# Mutating a nanobody against a DUF2442 protein

The target was a DUF2442 domain-containing protein from Pseudomonadota, and the sequence used may represent just one domain of it. The binding site covered a face of beta strands, the adjoining loops and the end of a helix.

Target sequence: MCACSVLADWKLAVTFNDGLSGMVDMCTLVHQDNAGVFKPLRDVAFFESAYLEYGAVTWPNGADISPLAMYKAIKRDGIWQGDDELC

Starting nanobody (VHH): QVQLAESGGGLVQPGGSLRLSCSASGGSSSPIFMGWYRQAPGKQRELVASILDHGGIRTNYADSVKGRFTISRDNVEKRVYLEMNNLKPEDTAVYYCNAYVRTRNYWGQGTQVTVSS

Predicted starting complex, target first:
């Protein structure tokens, strides 16, 4: 992954080294009851502190997301973790 | 509340062309992500093309349509288009427009595309 931008409403815009681009919707992951290390991301300012570390989107508490898992979902669906339900 | 409406589907011979249009109404914000998906009978819905408007326009295409289909958008008219060229029988499906606006994911009702000789 070579670019990651924070969007509103717990979303990211990501671009991979081969030019594949997509949207990451983290709203459900962050707000589910067992969010674990992602629970602090409910704070918008903390969510906005995302950065790239070795091609993985990472937060200051050490939470990160597999770039391979993200790539596969975006290649298949255009979106990682998007769904039809309201957040 | 955003409402999406597809148009431009129909019956076409192999090698023919169609242009799908999707209009968005009811929202105040432009969607950052919009996409075209399709579902053939007995198959799962699949991505056809997507367009992301963040720091420039970025597009993705399914391998099966790359070079034949083009996605584009008009933010002033709140429309997204799918220009489909060199259509094949395997492109036969219901085509759905998708848009993400804020925290909500919106889908159109679908438009039928049939490619048959």
């Amino acid at each position: 992954m070579c670019a990651c931008s924070v969007l509103a409403d717990w979303k990211l815009a990501v671009t991979f080294n081969d030019g594949l681009s997509g949207m990451v919707d983290m709203c459900t992951l962050v707000h589910q009851d067992n969010a674990g290390v992602f629970k602090p991301l409910r704070d918008v300012a903390f969510f906005e502190s995302a950065y790239l570390e070795y091609g993985a989107v990472t937060w200051p508490n050490g939470a990160d997301i597999s770039p391979l898992a993200m790539y596969k979902a975006i290649k298949r669906d255009g979106i990682w973790q998007g769904d039809d339900e309201l957040c | 509340q955003v409402q999406l409406a597809e148009s431009g589907g129909g019956l076409v011979q192999p090698g023919g062309s169609l242009r799908l249009s999707c209009s968005a109404s009811g929202g105040s914000s432009s969607p950052i992500f919009m996409g075209w998906y399709r579902q053939a009978p007995g198959k799962q819905r699949e991505l056809v093309a997507s367009i992301l408007d963040h720091g420039g326009i970025r597009t993705n295409y399914a391998d099966s349509v790359k070079g034949r289909f083009t996605i584009s958008r008009d933010n002033v008219e709140k429309r997204v288009y799918l220009e489909m060229n060199n259509l094949k029988p395997e492109d036969t499906a219901v085509y759905y427009c998708n848009a993400y606006v804020r925290t909500r994911n919106y889908w159109g009702q679908g438009t039928q595309v049939t490619v048959s000789s």

Residues are numbered sequentially along each chain, without an antibody numbering scheme. Every structure here was computed, and every gain, loss or tie is an estimate that was never measured.

In the starting model, the nanobody's CDR1 met target Leu7, Met23, Gly78 and Ile79, while CDR2 lay across the strands around target Ala13 and Ser21. CDR3 reached target Asp9, Lys11, Met23, Ile79 and Cys87. The framework also took part: binder Tyr37 and Leu47 met target Asp77, binder Asn60 hydrogen-bonded to the backbone of target Ser21, and binder Asp63 formed a salt bridge with target Lys75.

Each design was compared with the parent sequence, meaning the best one up to that point.

## Design 1: F33V

F33V came out behind the starting sequence in the prediction. Binder Phe33, in CDR1, had rested against target Met23, Gly78 and Ile79, and with valine the nanobody could not be placed reliably. Valine is hydrophobic too, but its short, branched side chain probably could not cover the patch as the ring had.

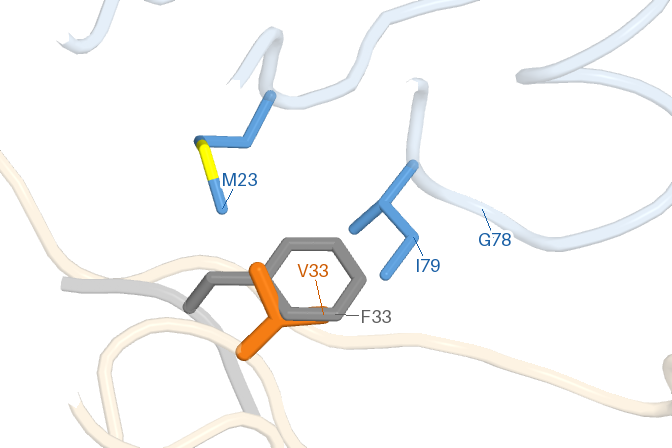
F33V beside target Met23, Gly78 and Ile79, with the old side chain in gray, the new one in orange and target residues in blue. Each close-up shows one of several predicted models, with close polar atoms joined by dashes; the description keeps to bonds found in a majority of the models.

## Design 2: Y100F

The prediction put Y100F behind the parent sequence. Binder Tyr100, in CDR3, had lain against target Met23 and Ile79, and the mutant gave no dependable binding arrangement. Phenylalanine keeps the ring and lacks only the hydroxyl, which suggested a role for that group, although the starting contacts did not reveal one.

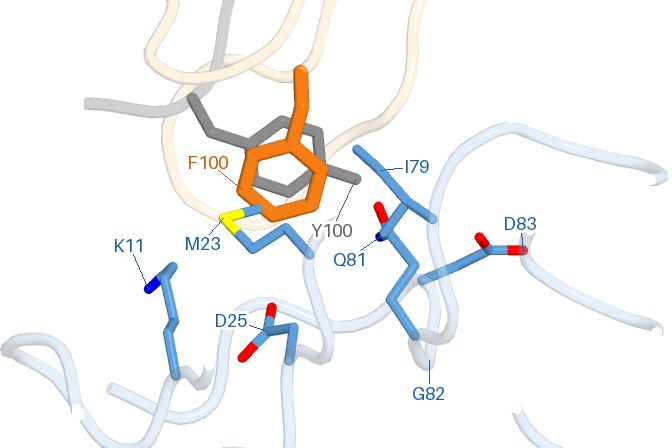
Y100F among target residues including Lys11, Met23, Asp25, Ile79 and Gln81.

## Design 3: N105D

N105D fell far behind in the prediction. Binder Asn105, in CDR3, had only grazed target Asp84, and the mutant's position on the target was uncertain. So faint a contact was unlikely to matter much in itself. More plausibly, the new negative charge was unwelcome near an acidic stretch of the target.

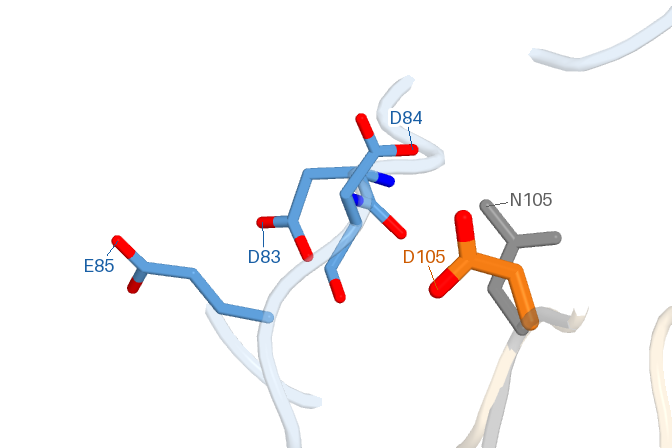
N105D, with the variant laid onto the earlier design's pose, near target Asp83, Asp84 and Glu85.

## Design 4: L52W

With L52W, the design came out far behind the parent sequence. Binder Leu52, in CDR2, had sat against target Gly22, and no convincing complex emerged with tryptophan. Glycine lets a neighboring side chain approach the strand backbone closely, and the much larger indole may not have fitted that space.

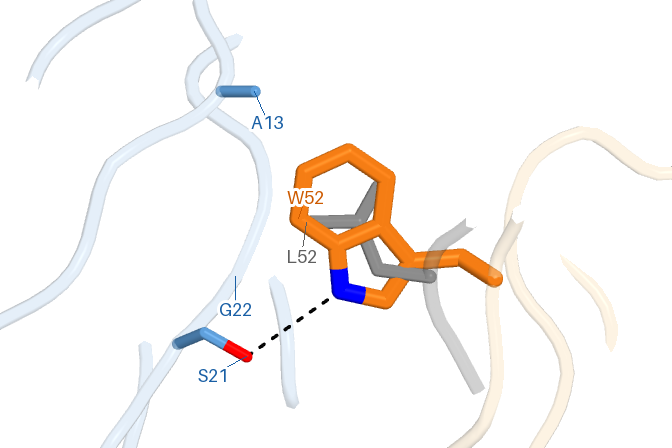
L52W with target Ala13, Ser21 and Gly22.

## Design 5: R102D

R102D also landed far behind in the prediction. Binder Arg102, in CDR3, had hydrogen-bonded through its backbone to target Lys11, whereas the mutant had no well-defined placement. Aspartate could in principle make the same backbone bond, so the likelier cause was the charge reversal near target Asp9 or a change in loop shape.

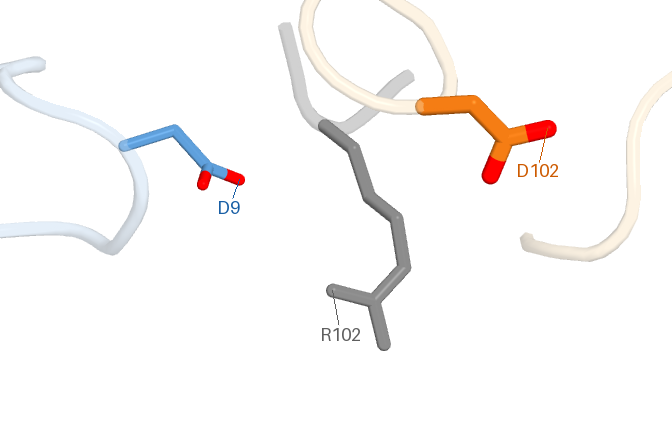
R102D next to target Asp9.

## Design 6: I32M

I32M came out about level with the parent sequence and was not kept. Binder Ile32, in CDR1, had leaned on target Leu7, which methionine only brushed. Binder His54 also lost contact with target Ser5, and binder Thr103 with target Asp9. These losses had little predicted effect, suggesting that close hydrophobic contact at position 32 contributed little.

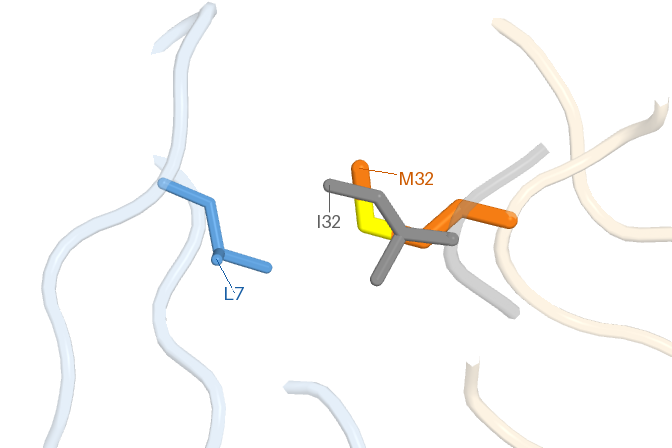
I32M beside target Leu7.

## Design 7: F33Y

The prediction barely distinguished F33Y from the parent sequence, so phenylalanine stayed. Binder Tyr33 covered target Met23, Gly78 and Ile79 just as Phe33 had, and its hydroxyl added no hydrogen bond. Alongside the valine result, this pointed to the aromatic ring as the useful feature.

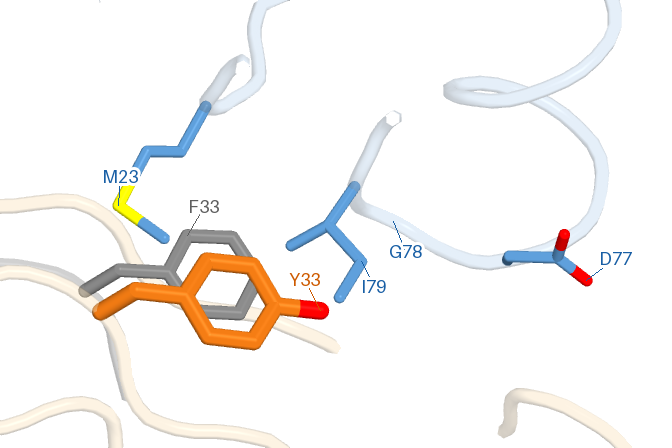
F33Y with target Met23, Asp77, Gly78 and Ile79.

## Design 8: T103N

T103N came out ahead in the prediction and became the parent sequence. Binder Thr103, in CDR3, had touched target Asp9 and Cys87. Asparagine kept the Cys87 contact and settled against target Asp25, forming a hydrogen bond with it. Its amide reaches farther than threonine's hydroxyl and can donate to a carboxylate, which probably accounted for the gain.

The surroundings adjusted as well. Binder Asn105 gained a hydrogen bond to target Gln81, while binder Ile32 lost its contact with target Leu7 and binder Arg102 lost its backbone bond to target Lys11.

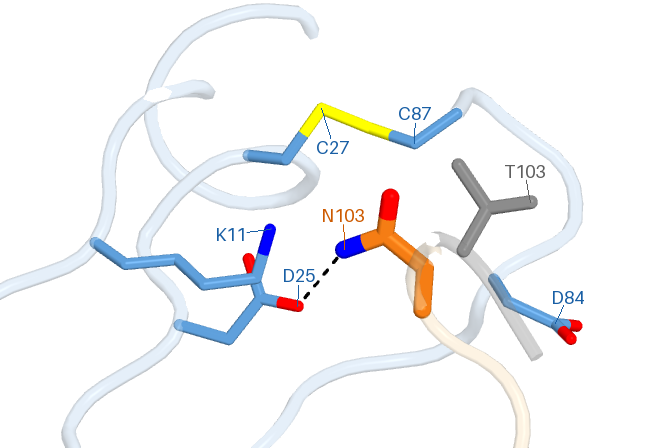
T103N, with the old binder laid onto the new pose, near target Lys11, Asp25, Cys27, Asp84 and Cys87.

## Design 9: R104Q

Added to the T103N parent sequence, R104Q came out far behind. Binder Arg104, in CDR3, had made only glancing contact with target Asp84, yet with glutamine the complex could not be modelled with confidence. That contact alone did not explain so large a drop. Arginine's positive charge may have attracted the acidic loop from a distance.

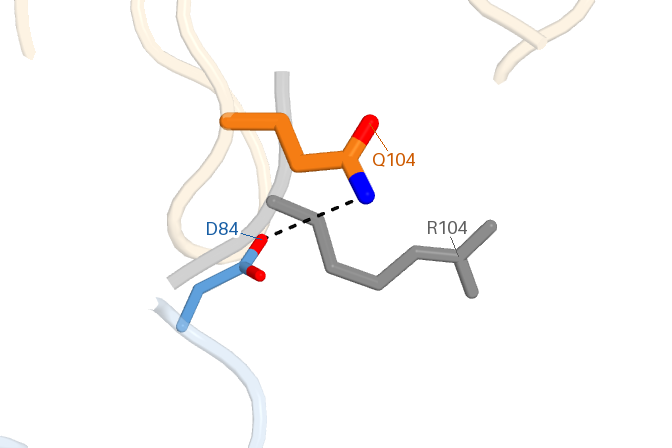
R104Q near target Asp84.

## Design 10: F33Q

F33Q trailed far behind the parent sequence in the prediction. In place of the ring's contacts with target Met23, Gly78 and Ile79, binder Gln33 made a hydrogen bond to the Gly78 backbone, and the nanobody shifted on the target.

Binder Tyr37 moved its hydrogen bond from the backbone of target Asp77 to that of Gly78, and binder Arg45 and His54 bonded to the backbones of target Arg76 and Ala8, respectively. Binder Arg58 drew away from target Ser21, and binder Asn60 from target Leu20. The new hydrogen bonds apparently could not make up for losing the aromatic contact and the original fit.

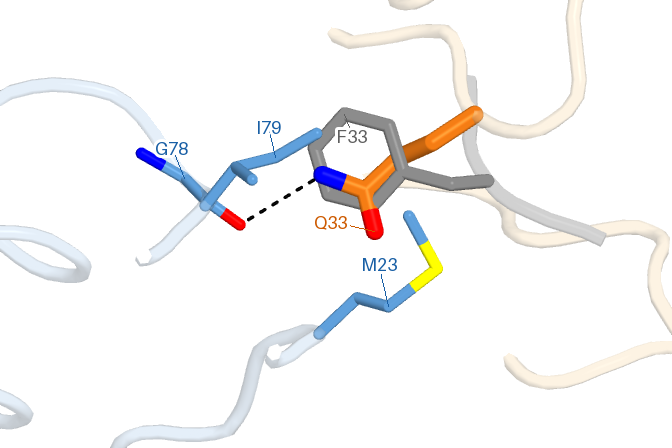
F33Q beside target Met23, Gly78 and Ile79.

## Design 11: N105D

On the T103N background, N105D again came out far behind. Binder Asn105 had by then been hydrogen-bonding to target Gln81, and the mutant found no trustworthy placement. Aspartate cannot donate a hydrogen bond as the amide can. However, the mutation had also been costly before that bond appeared, so negative charge near the acidic loop better fitted both results.

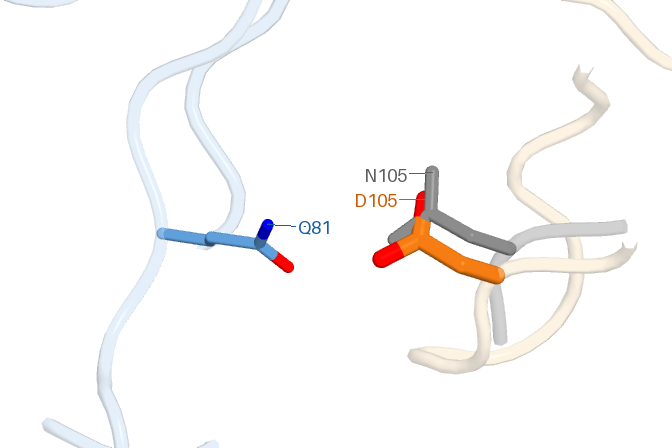
N105D next to target Gln81.

## Design 12: I32D

I32D came out far ahead in the prediction, making I32D+T103N the parent sequence. Binder Ile32 had been left without a stable partner on the target, whereas Asp32 formed a salt bridge with target Lys11. Binder Arg102 also regained its backbone hydrogen bond to that lysine.

Methionine had offered only another hydrophobic side chain here, while aspartate supplied a complementary charge. It may also have held Lys11 where CDR3 could engage it, letting both loops share one anchor.

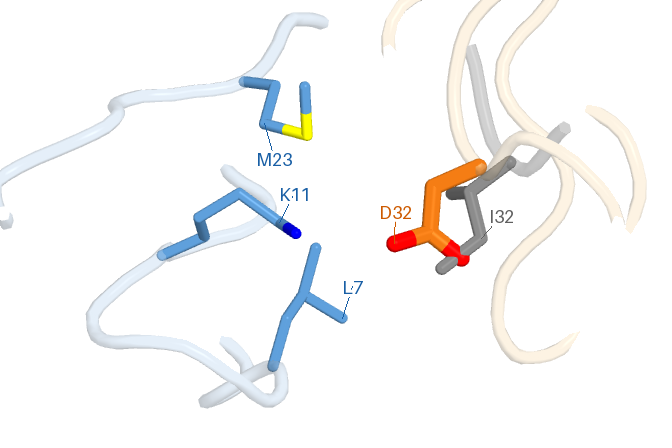
I32D with target Leu7, Lys11 and Met23.

## Design 13: N103T

The reversion N103T dropped far behind the new parent sequence. In that parent, binder Asn103 had hydrogen-bonded to target Asp25 and the backbone of Asp9, while nestling against Asp25, Cys27 and Cys87. Threonine retained only the cysteine contacts. Asparagine was thus favored with or without binder Asp32, most likely because of its polar bonds.

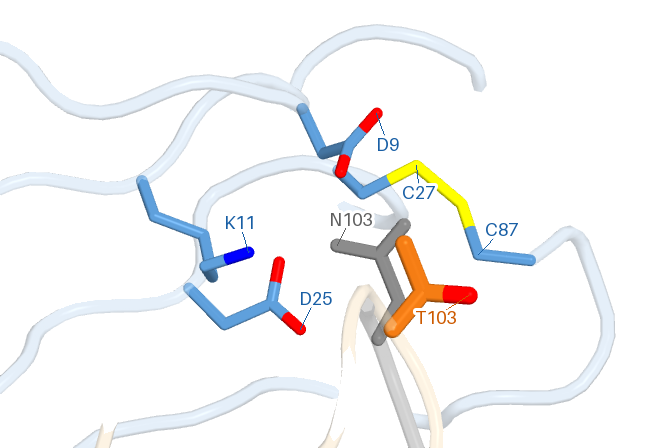
N103T among target Asp9, Lys11, Asp25, Cys27 and Cys87.

## Design 14: D32E

The prediction placed D32E far behind. Binder Asp32's salt bridge with target Lys11 gave way to a marginal contact from glutamate. Binder Tyr100 and Arg102 lost their contacts with Lys11 too, and target Met23 met binder Leu52 in place of Phe33. The charge was unchanged, so the extra methylene probably put the carboxylate in the wrong place and unsettled its neighbors.

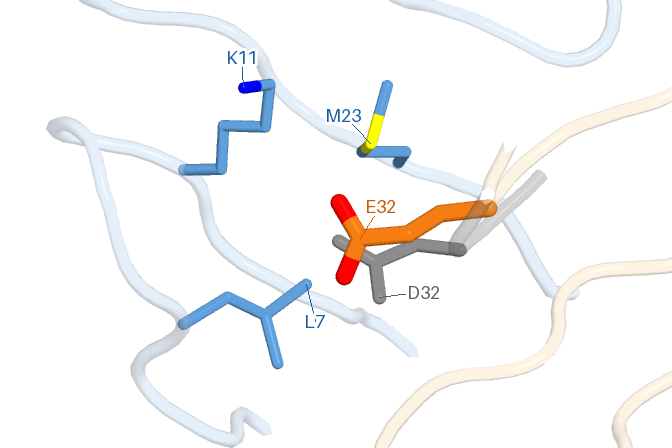
D32E with target Leu7, Lys11 and Met23.

## Design 15: R58K

R58K came out roughly even with the parent sequence and was not carried forward. Binder Arg58, in CDR2, had lain along target Ser21, and lysine did the same. The hydrogen bond from Arg58 to target Thr15 in the starting model was already absent in this parent, so either long, basic side chain seemed adequate.

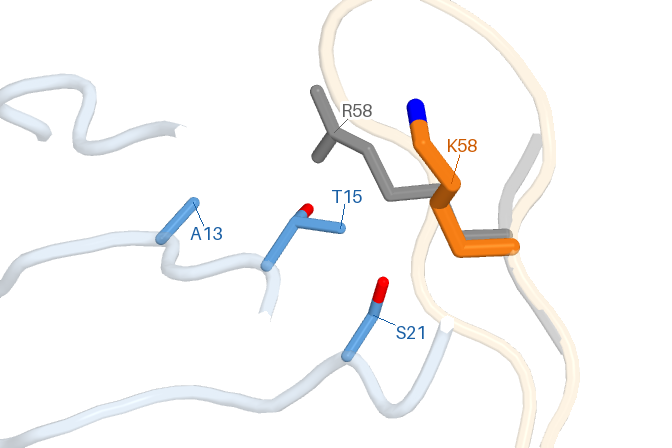
R58K near target Ala13, Thr15 and Ser21.

## Design 16: R102D

Made on I32D+T103N, R102D once more came out far behind in the prediction. Binder Arg102 had formed a salt bridge with target Asp9 in addition to its backbone bond to Lys11, while aspartate held no lasting contact with the target.

The disruption spread: binder Asp32 lost its salt bridge with target Lys11, binder Tyr100 lost contact with that lysine, and binder Leu52 again replaced Phe33 against target Met23. Repulsion from target Asp9 would fit both this result and the earlier one.

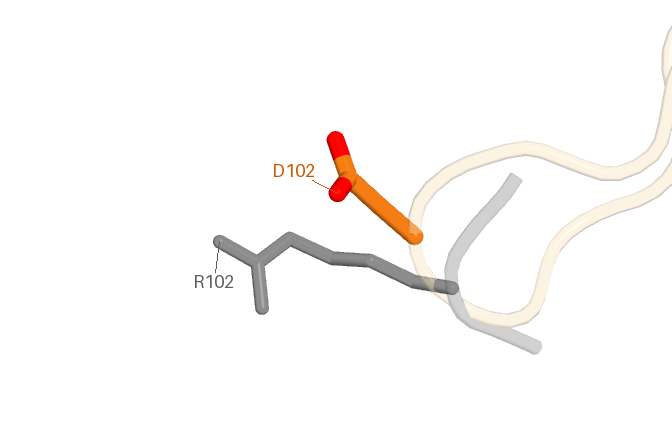
R102D, with the old binder laid onto the new pose and no target residue close enough to be drawn.

## Design 17: Y100F

Y100F came out behind the I32D+T103N parent sequence. Binder Tyr100 had lain among target Lys11, Met23, Asp25, Ile79 and Gln81, hydrogen-bonding to Asp25 and Gln81. Phenylalanine kept most of the packing but lost those bonds and all contact with Gln81, and binder Arg102 lost its backbone bond to target Lys11. This supported the role for the hydroxyl that the earlier Y100F design had suggested.

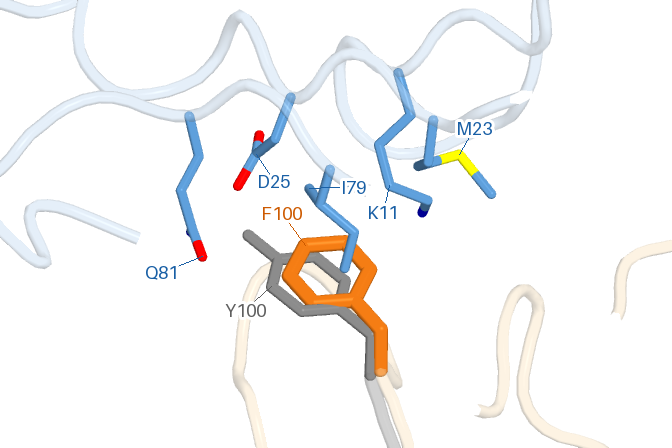
Y100F among target Lys11, Met23, Asp25, Ile79 and Gln81.

## The resulting sequence

The best design overall was I32D+T103N, which came out far ahead of the starting nanobody in the prediction. Its modelled interface was moderately confident, and whether it actually binds remained unknown.

Final sequence: QVQLAESGGGLVQPGGSLRLSCSASGGSSSPDFMGWYRQAPGKQRELVASILDHGGIRTNYADSVKGRFTISRDNVEKRVYLEMNNLKPEDTAVYYCNAYVRNRNYWGQGTQVTVSS

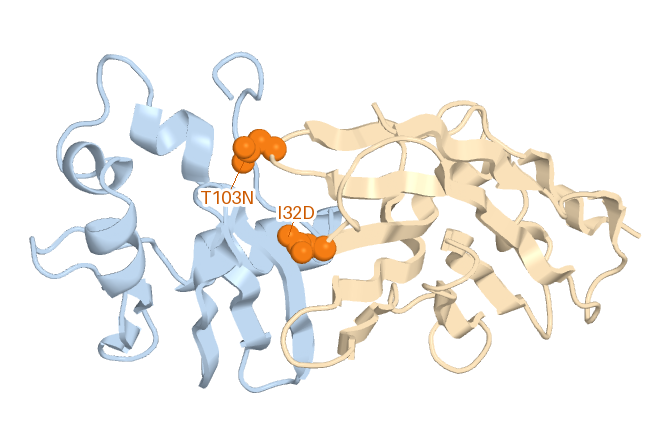
The whole final complex, with the target in pale blue, the binder in pale orange and the side chains changed by I32D+T103N as orange spheres.

## What this target wants from a binder

The predictions favored a hydrophobic center with precisely placed polar groups around it. Against target Met23 and Ile79, binder position 33 needed an aromatic ring, either phenylalanine or tyrosine. Position 100 did better with tyrosine, which could also hydrogen-bond to target Asp25 and Gln81. Around that center, the preferred binder residues were Asp32 for target Lys11, Arg102 for target Asp9 and Lys11, and Asn103 for target Asp25 and the Asp9 backbone.

The predictions also favored keeping binder Arg104 and Asn105 near the target's acidic loop and binder Leu52 against target Gly22, while position 58 accepted arginine or lysine. The framework contacts from binder Tyr37, Leu47, Asn60 and Asp63 persisted but were never tested by mutation, nor was the potentially repulsive approach of binder Lys66 to target Lys75.

The changes to avoid in the binder, as computed, were aspartate at 102 or 105, loss of the positive charge at 104, tryptophan at 52, a nonaromatic residue at 33 and glutamate in place of Asp32. Negative charge appeared to help only where it had a basic partner and a side chain of the length to meet it.